Sequence changes in a minibinder against a Paenibacillus protein

The target is a regulator of ribonuclease activity B domain-containing protein from Paenibacillus.

Target sequence: MTKYLLIVCLLSLLIGCNNTKENQSVVNVTNNKMILEQYFYSSNEEDLRELSERLKKDGYGINDFKSYELRGETEWYFYSSKEVTEDEINQEDIKSENYAKEYNVGYDGHGFPLE

Starting binder sequence: QRYIFVGGGRAAVASLAELAKTGSLEEVREFAKREIEYAKSKLSPEELLKLIDELDEIVRKKEAQ

Co-folded model of the target and the binder:
Amino acid sequence: MTKYLLIVCLLSLLIGCNNTKENQSVVNVTNNKMILEQYFYSSNEEDLRELSERLKKDGYGINDFKSYELRGETEWYFYSSKEVTEDEINQEDIKSENYAKEYNVGYDGHGFPLE
Amino acid sequence: QRYIFVGGGRAAVASLAELAKTGSLEEVREFAKREIEYAKSKLSPEELLKLIDELDEIVRKKEAQ
Repeated sequence: MTKYLLIVCLLSLLIGCNNTKENQSVVNVTNNKMILEQYFYSSNEEDLRELSERLKKDGYGINDFKSYELRGETEWYFYSSKEVTEDEINQEDIKSENYAKEYNVGYDGHGFPLE
Repeated sequence: QRYIFVGGGRAAVASLAELAKTGSLEEVREFAKREIEYAKSKLSPEELLKLIDELDEIVRKKEAQ
């Protein structure tokens, strides 16, 4: 195959780095930890409060257990908090969806404090 | 560092509702504008319109006080 000949003439001497990425896969793990907050909500205060107590037992902080009213509807909510590294965020989202399902409440995703 | 926002906007609505209790109208408007800007690149068009509609309701209630 003629295209193979053109590449081989140059590559046999110059290519040596294609697999270096596997050998140099230094995980750029910063030791930086961040506070992950996760928003849980329900129209049912008692269901939500039960989840908050379970999360406390499981080591989460619980912030701002409150409600607001919009268009005649009341939404109860709280934030859970946990110190994580970046690679733990997806795992925590999955866990939060499972917590919400178990307690029949809503999960609306995560955020991080500014400042 | 910047706020990472991945949810459907409910936290923004809850935060604005809380701010409206004690904050000035200018503070409420500025917060709503900032949250909408962050949400533009993160939410689907349908989710963004819902968020804007809900934030606007809170701002309008504050304006009427």

All structures and binding outcomes here are predictions from computed models, not measurements.

(1) F5L changes a binder loop residue that grazes target H110. Predicted binding improves, and the mutant becomes the parent sequence. L5 lightly touches target G111 and F112, contacts too faint to explain the gain.

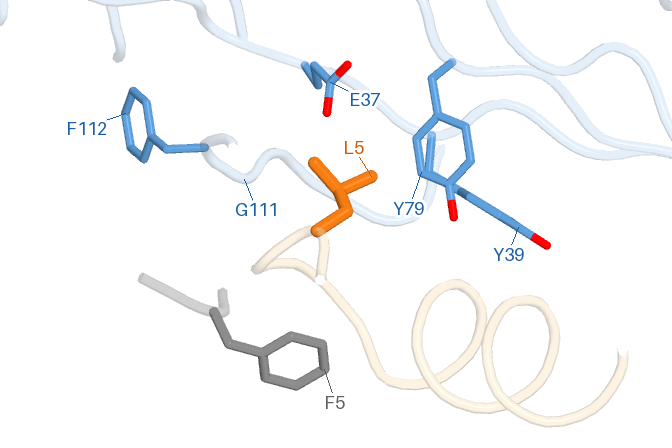
F5L near target G111 and F112, with the overlaid old side chain gray, the new one orange and target residues blue. Here and below, any dashes link polar atoms that lie close in one sampled model; some don't hold up in repeat predictions, and the text doesn't count them.

(2) L5R, G8H, V13Y and A17W change loop residues that brush target G111, F112 and D108, and two helix 1 residues resting on target Y68. Predicted affinity falls far below that of the parent sequence. Y13 and W17 still meet Y68, but the binder shifts, losing G9's backbone hydrogen bond to D108 and E57's packing against target L70 and R71. The added bulk may displace it.

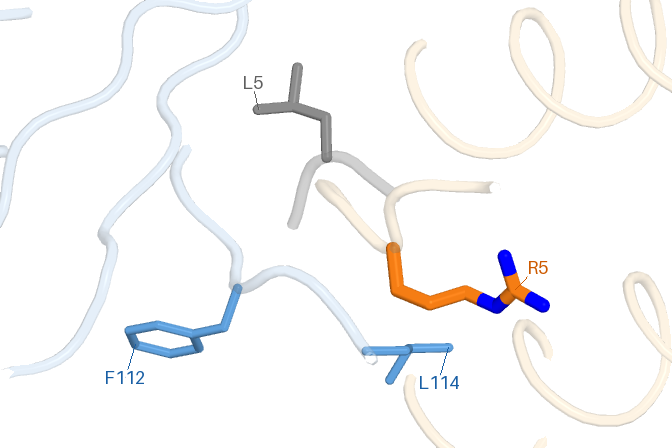
L5R, overlaid on the old binder, near target F112 and L114.

(3) A14F enlarges a helix 1 residue nestled among target Y39, Y68 and Y77. The mutant probably binds much less strongly. The binder moves, F14 meets target Y41 and Y77, and binder R10 loses its hydrogen bond to Y41. The tyrosine cluster apparently lacks room for a ring.

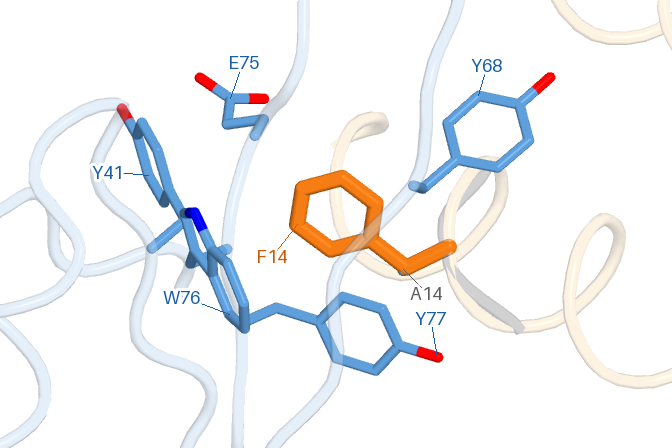
A14F, overlaid on the old binder, with target Y41, Y68 and Y77.

(4) E18R reverses a helix 1 charge that forms a salt bridge with target K66. The modelled mutant associates less readily than the parent sequence. R18 pairs with target D64 but sits near the positive K66, and binder E57 loses its salt bridge to target R71. Repulsion from K66 may outweigh the new pairing.

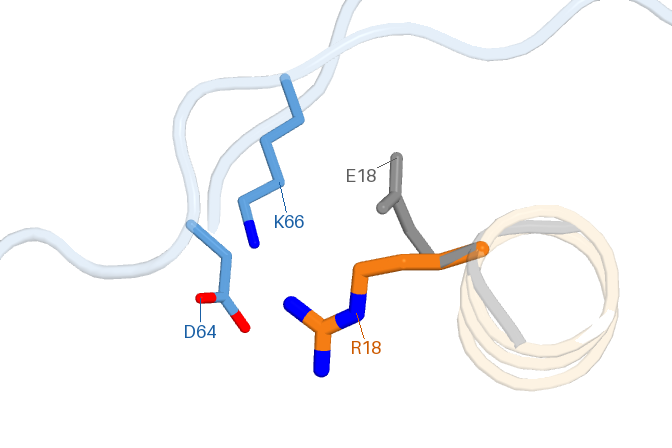
E18R, overlaid on the old binder, with target D64 and K66.

(5) I4F, V6F, A14V and E57K come together. Binder I4 has no stable contact, V6 grazes target H110, A14 sits among the tyrosines, and E57 pairs with target R71. The prediction is a large loss of binding. F6 packs against target H110 through F112 and V14 keeps the tyrosine contacts, but K57 puts a positive charge beside R71, a plausible contributor.

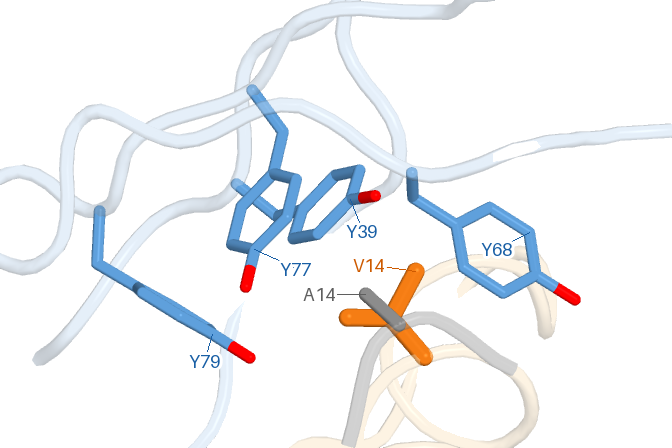
A14V among target Y39, Y68, Y77 and Y79.

(6) R10H replaces a helix 1 arginine that lies against target Y39, Y41 and D108 and forms a salt bridge with target E75. Computed binding is impaired. H10 keeps these neighbours, but the salt bridge becomes a hydrogen bond. Histidine is mostly uncharged at neutral pH, so this acidic site probably prefers a full positive charge.

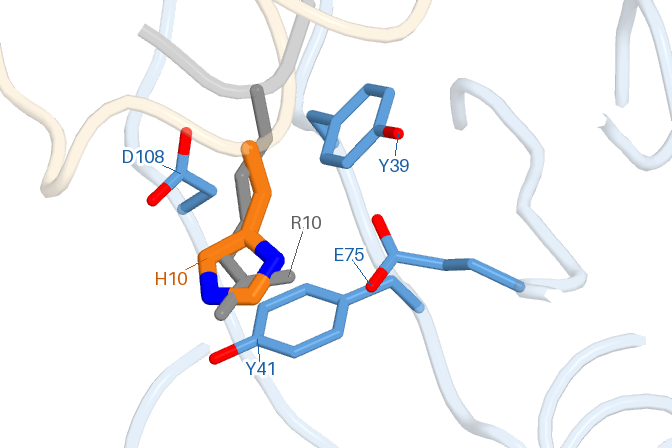
R10H with target Y39, Y41, E75 and D108.

(7) R10K, V13F, E18S and D53E change the binder's partners for target E75, Y68, K66 and R71, respectively. Relative to the parent sequence, they sharply lower predicted affinity. The mutant has no reliably modelled position on the target, so the cause cannot be traced.

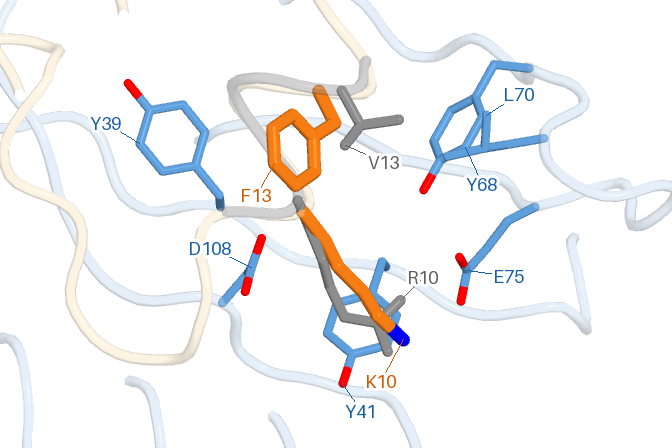
R10K and V13F with target Y39, Y41, Y68 and E75.

(8) G7S and G9N replace loop glycines beside target D108, while A17D and E54L alter residues resting on target Y68 and L70. The mutant is expected to bind far less strongly. S7 gains hydrogen bonds to target H110, N9 keeps the backbone bond to D108, and L54 meets L70 and R71, but D17 only grazes Y68. A carboxylate may suit that aromatic surface poorly, and the loop may need glycine's flexibility.

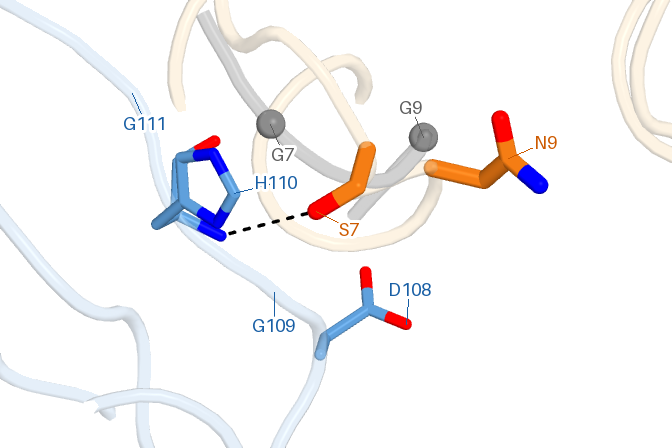
G7S and G9N beside target D108 through G111.

(9) E18P replaces the binder glutamate paired with target K66. Modelled association is much weaker than for the parent sequence. P18 makes no lasting target contact, and proline, lacking a backbone amide hydrogen, probably also distorts helix 1.

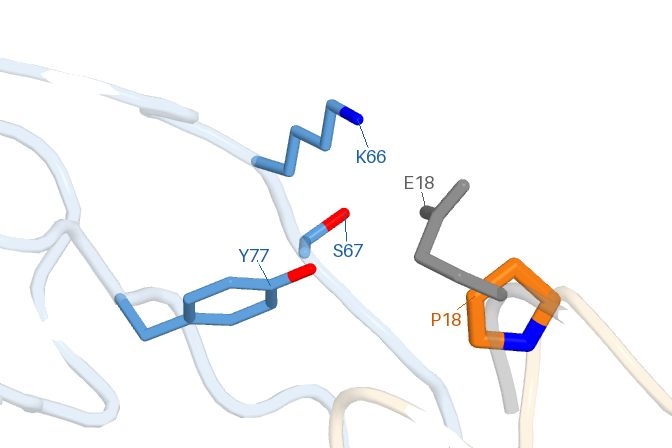
E18P near target K66, S67 and Y77.

(10) V6S and G8T change loop residues that brush target H110 and D108, R10K changes the partner of target E75, and E47Q alters a helix 3 residue with no stable contact. The predicted result is a gain, and this mutant becomes the parent sequence. S6 hydrogen-bonds to the backbone and side chain of H110, T8 bonds to D108, and K10 retains the salt bridge. Binder I58 also meets target L70. The small hydroxyl side chains plausibly anchor the loop, although no change is tested alone.

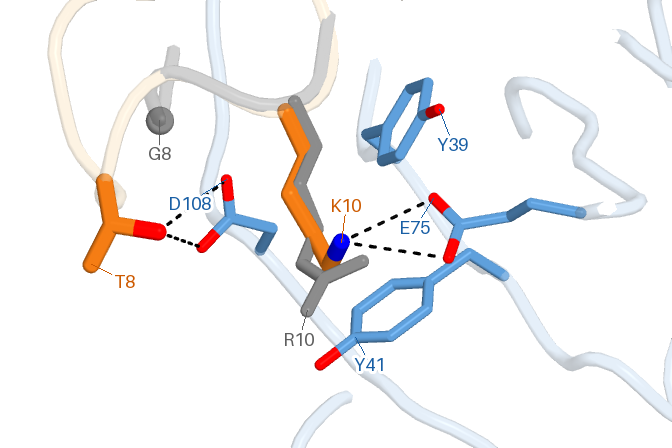
R10K and G8T with target Y39, Y41, E75 and D108.

(11) Q1Y, G7Q, D53Q and K61N come together. Binder Q1 shares a backbone hydrogen bond with target L114, G7 brushes target D108 and G109, D53 pairs with target R71, and K61 grazes target E69. Predicted binding is severely impaired. No dependable complex emerges, so harm from crowding at position 7 or from neutralizing D53 remains conjecture.

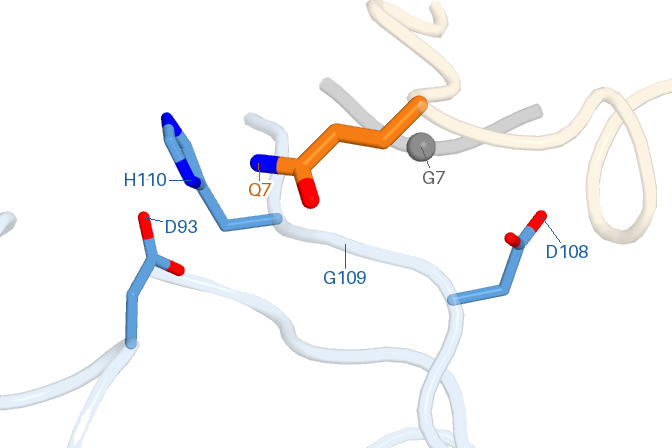
G7Q, placed on the earlier pose, near target D108, G109 and H110.

(12) I4Y, G9K, E18M and K21Y change binder residues that respectively pack against target Y79 and H110, bond to D108, pair with K66 and brush S67. Computed affinity drops far below that of the parent sequence. The binder shifts, Y4 moves to target L114, M18 cannot form the salt bridge, and binder S6 loses its bonds to H110. Larger side chains may pull the loop out of register.

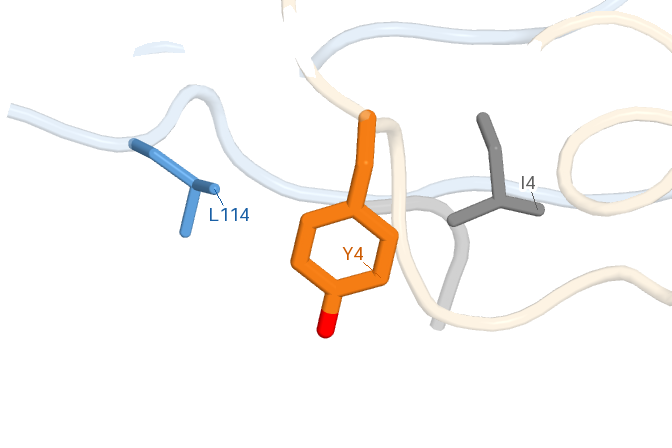
I4Y, overlaid on the old binder, with target L114.

(13) Q1Y and Y3W change residues with backbone bonds to target L114 and F112, K10H changes the partner of target E75, and A11W enlarges a residue against target Y39 and Y79. The mutant probably binds much less strongly. W3 and W11 both contact Y79, but the backbone bonds at positions 1 and 3, the E75 salt bridge and binder S6's bonds to H110 disappear. Aromatic packing apparently fails to compensate.

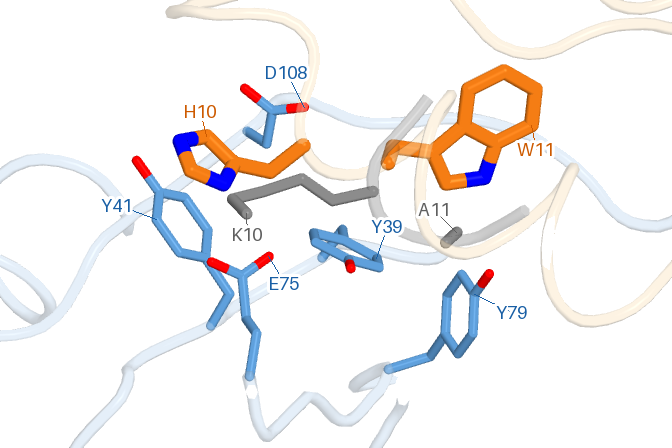
K10H and A11W with target Y39, Y41, E75, Y79 and D108.

(14) R2Q, T8S, K10S and R60F come together. Binder R2 pairs with target E37 and D64, T8 bonds to D108, K10 pairs with E75, and R60 lies near the like-charged R71. The mutant is predicted to associate far less readily than the parent sequence. Its placement is uncertain, but removing the positive charges facing target acids is a likely factor.

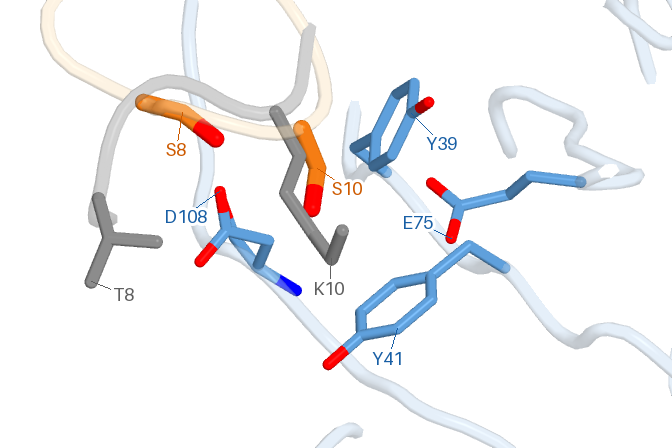
K10S and T8S, placed on the earlier pose, with target Y41, E75 and D108.

(15) Y3S, E18Q and E54D change residues contacting target F112 and L114, K66, and L70, respectively, while A39Y alters a binder helix 2 residue with no stable contact. The computed outcome is a gain, making this the parent sequence. S3 keeps its backbone bond to F112 and adds a hydrogen bond to target E37, and neighbouring I4 now reaches target Q38, Y39 and G109. Q18 bonds to target Y77 and the S67 backbone, so the K66 salt bridge appears replaceable. D54 pairs with target R71, while binder E57 loses that pairing. A closer-fitting loop may contribute, but the effects cannot be separated.

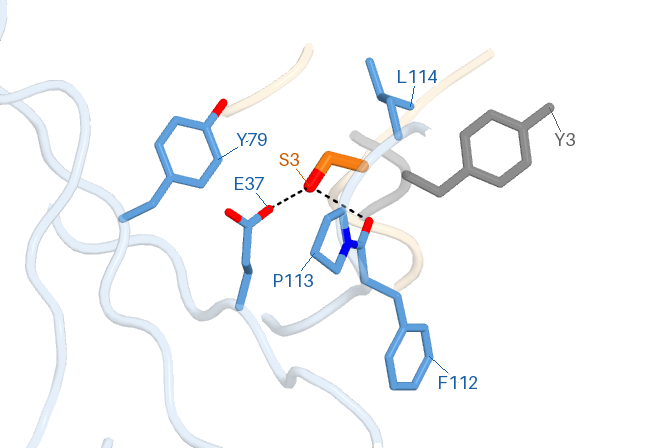
Y3S with target E37, F112, P113 and L114.

(16) S6A, G7I, A14Q and I58L change residues that respectively bond to target H110, brush D108 and G109, sit among the tyrosines and rest on L70. Modelled binding is greatly impaired. No trustworthy pose is obtained, although losing the serine hydroxyl and crowding positions 7 and 14 are plausible causes.

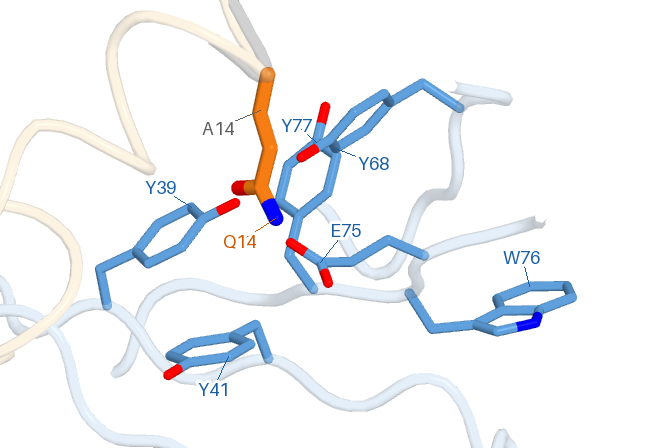
A14Q, placed on the earlier pose, among target Y39, Y68 and Y77.

(17) I4R, S6V, Q18T and D54E come together. Binder I4 lies against target E37 through Y39, Y79, G109 and H110. S6 bonds to target H110, Q18 to S67 and Y77, and D54 pairs with R71. Against the parent sequence, predicted affinity falls steeply. R4 only skims target H110 and G111, V6 keeps its backbone bond but has no hydroxyl, T18 merely grazes Y77, and E54 lacks the salt bridge. These losses probably add up.

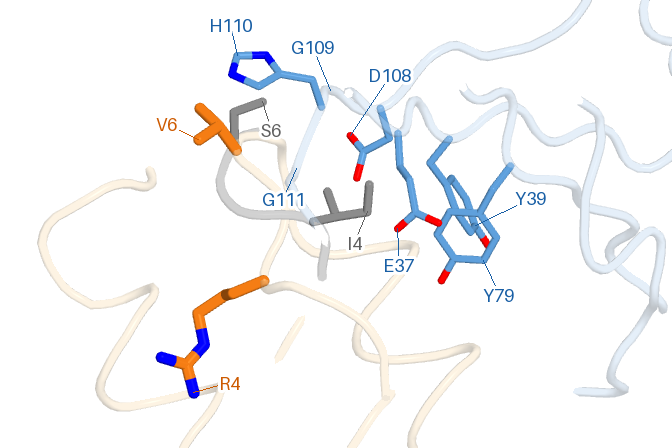
I4R and S6V with target E37, Y39, Y79 and H110.

Mutant 15 is the best design overall, with a confidently modelled interface and far better predicted binding than the start. It carries Y3S, F5L, V6S, G8T, R10K, E18Q, A39Y, E47Q and E54D.

Final binder sequence: QRSILSGTGKAAVASLAQLAKTGSLEEVREFAKREIEYYKSKLSPEQLLKLIDDLDEIVRKKEAQ

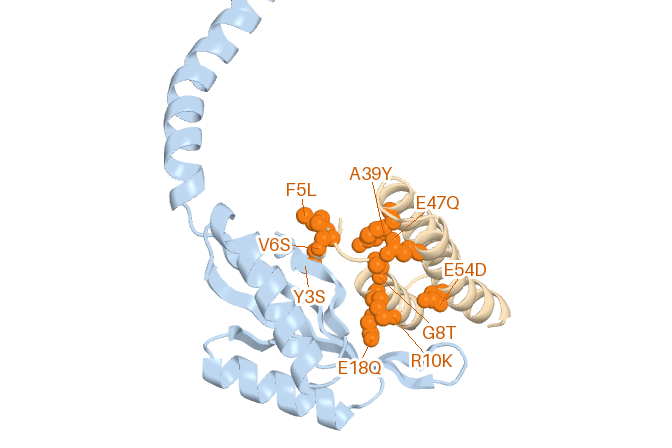
The final complex, with the target pale blue, the binder pale orange and side chains that differ from the start as orange spheres.

The predictions favor a binder loop that forms backbone hydrogen bonds with target D108, H110 and F112. It does best with small hydroxyl residues at 3, 6 and 8, aliphatic residues at 4 and 5, and glycines at 7 and 9. On helix 1, they favor lysine or arginine at 10 for target E75, small nonpolar residues at 11, 13, 14 and 17 against the target tyrosines, and glutamine or glutamate at 18. On helix 3, they favor acids at 53, 54 and 57 around target R71, with I58 against target L70.

The clearest changes to avoid, each tested alone, are phenylalanine at 14, histidine at 10, and arginine or proline at 18. Most other preferences, including avoiding a positive charge at 57 and added bulk in the loop, rest on combined changes and are less certain.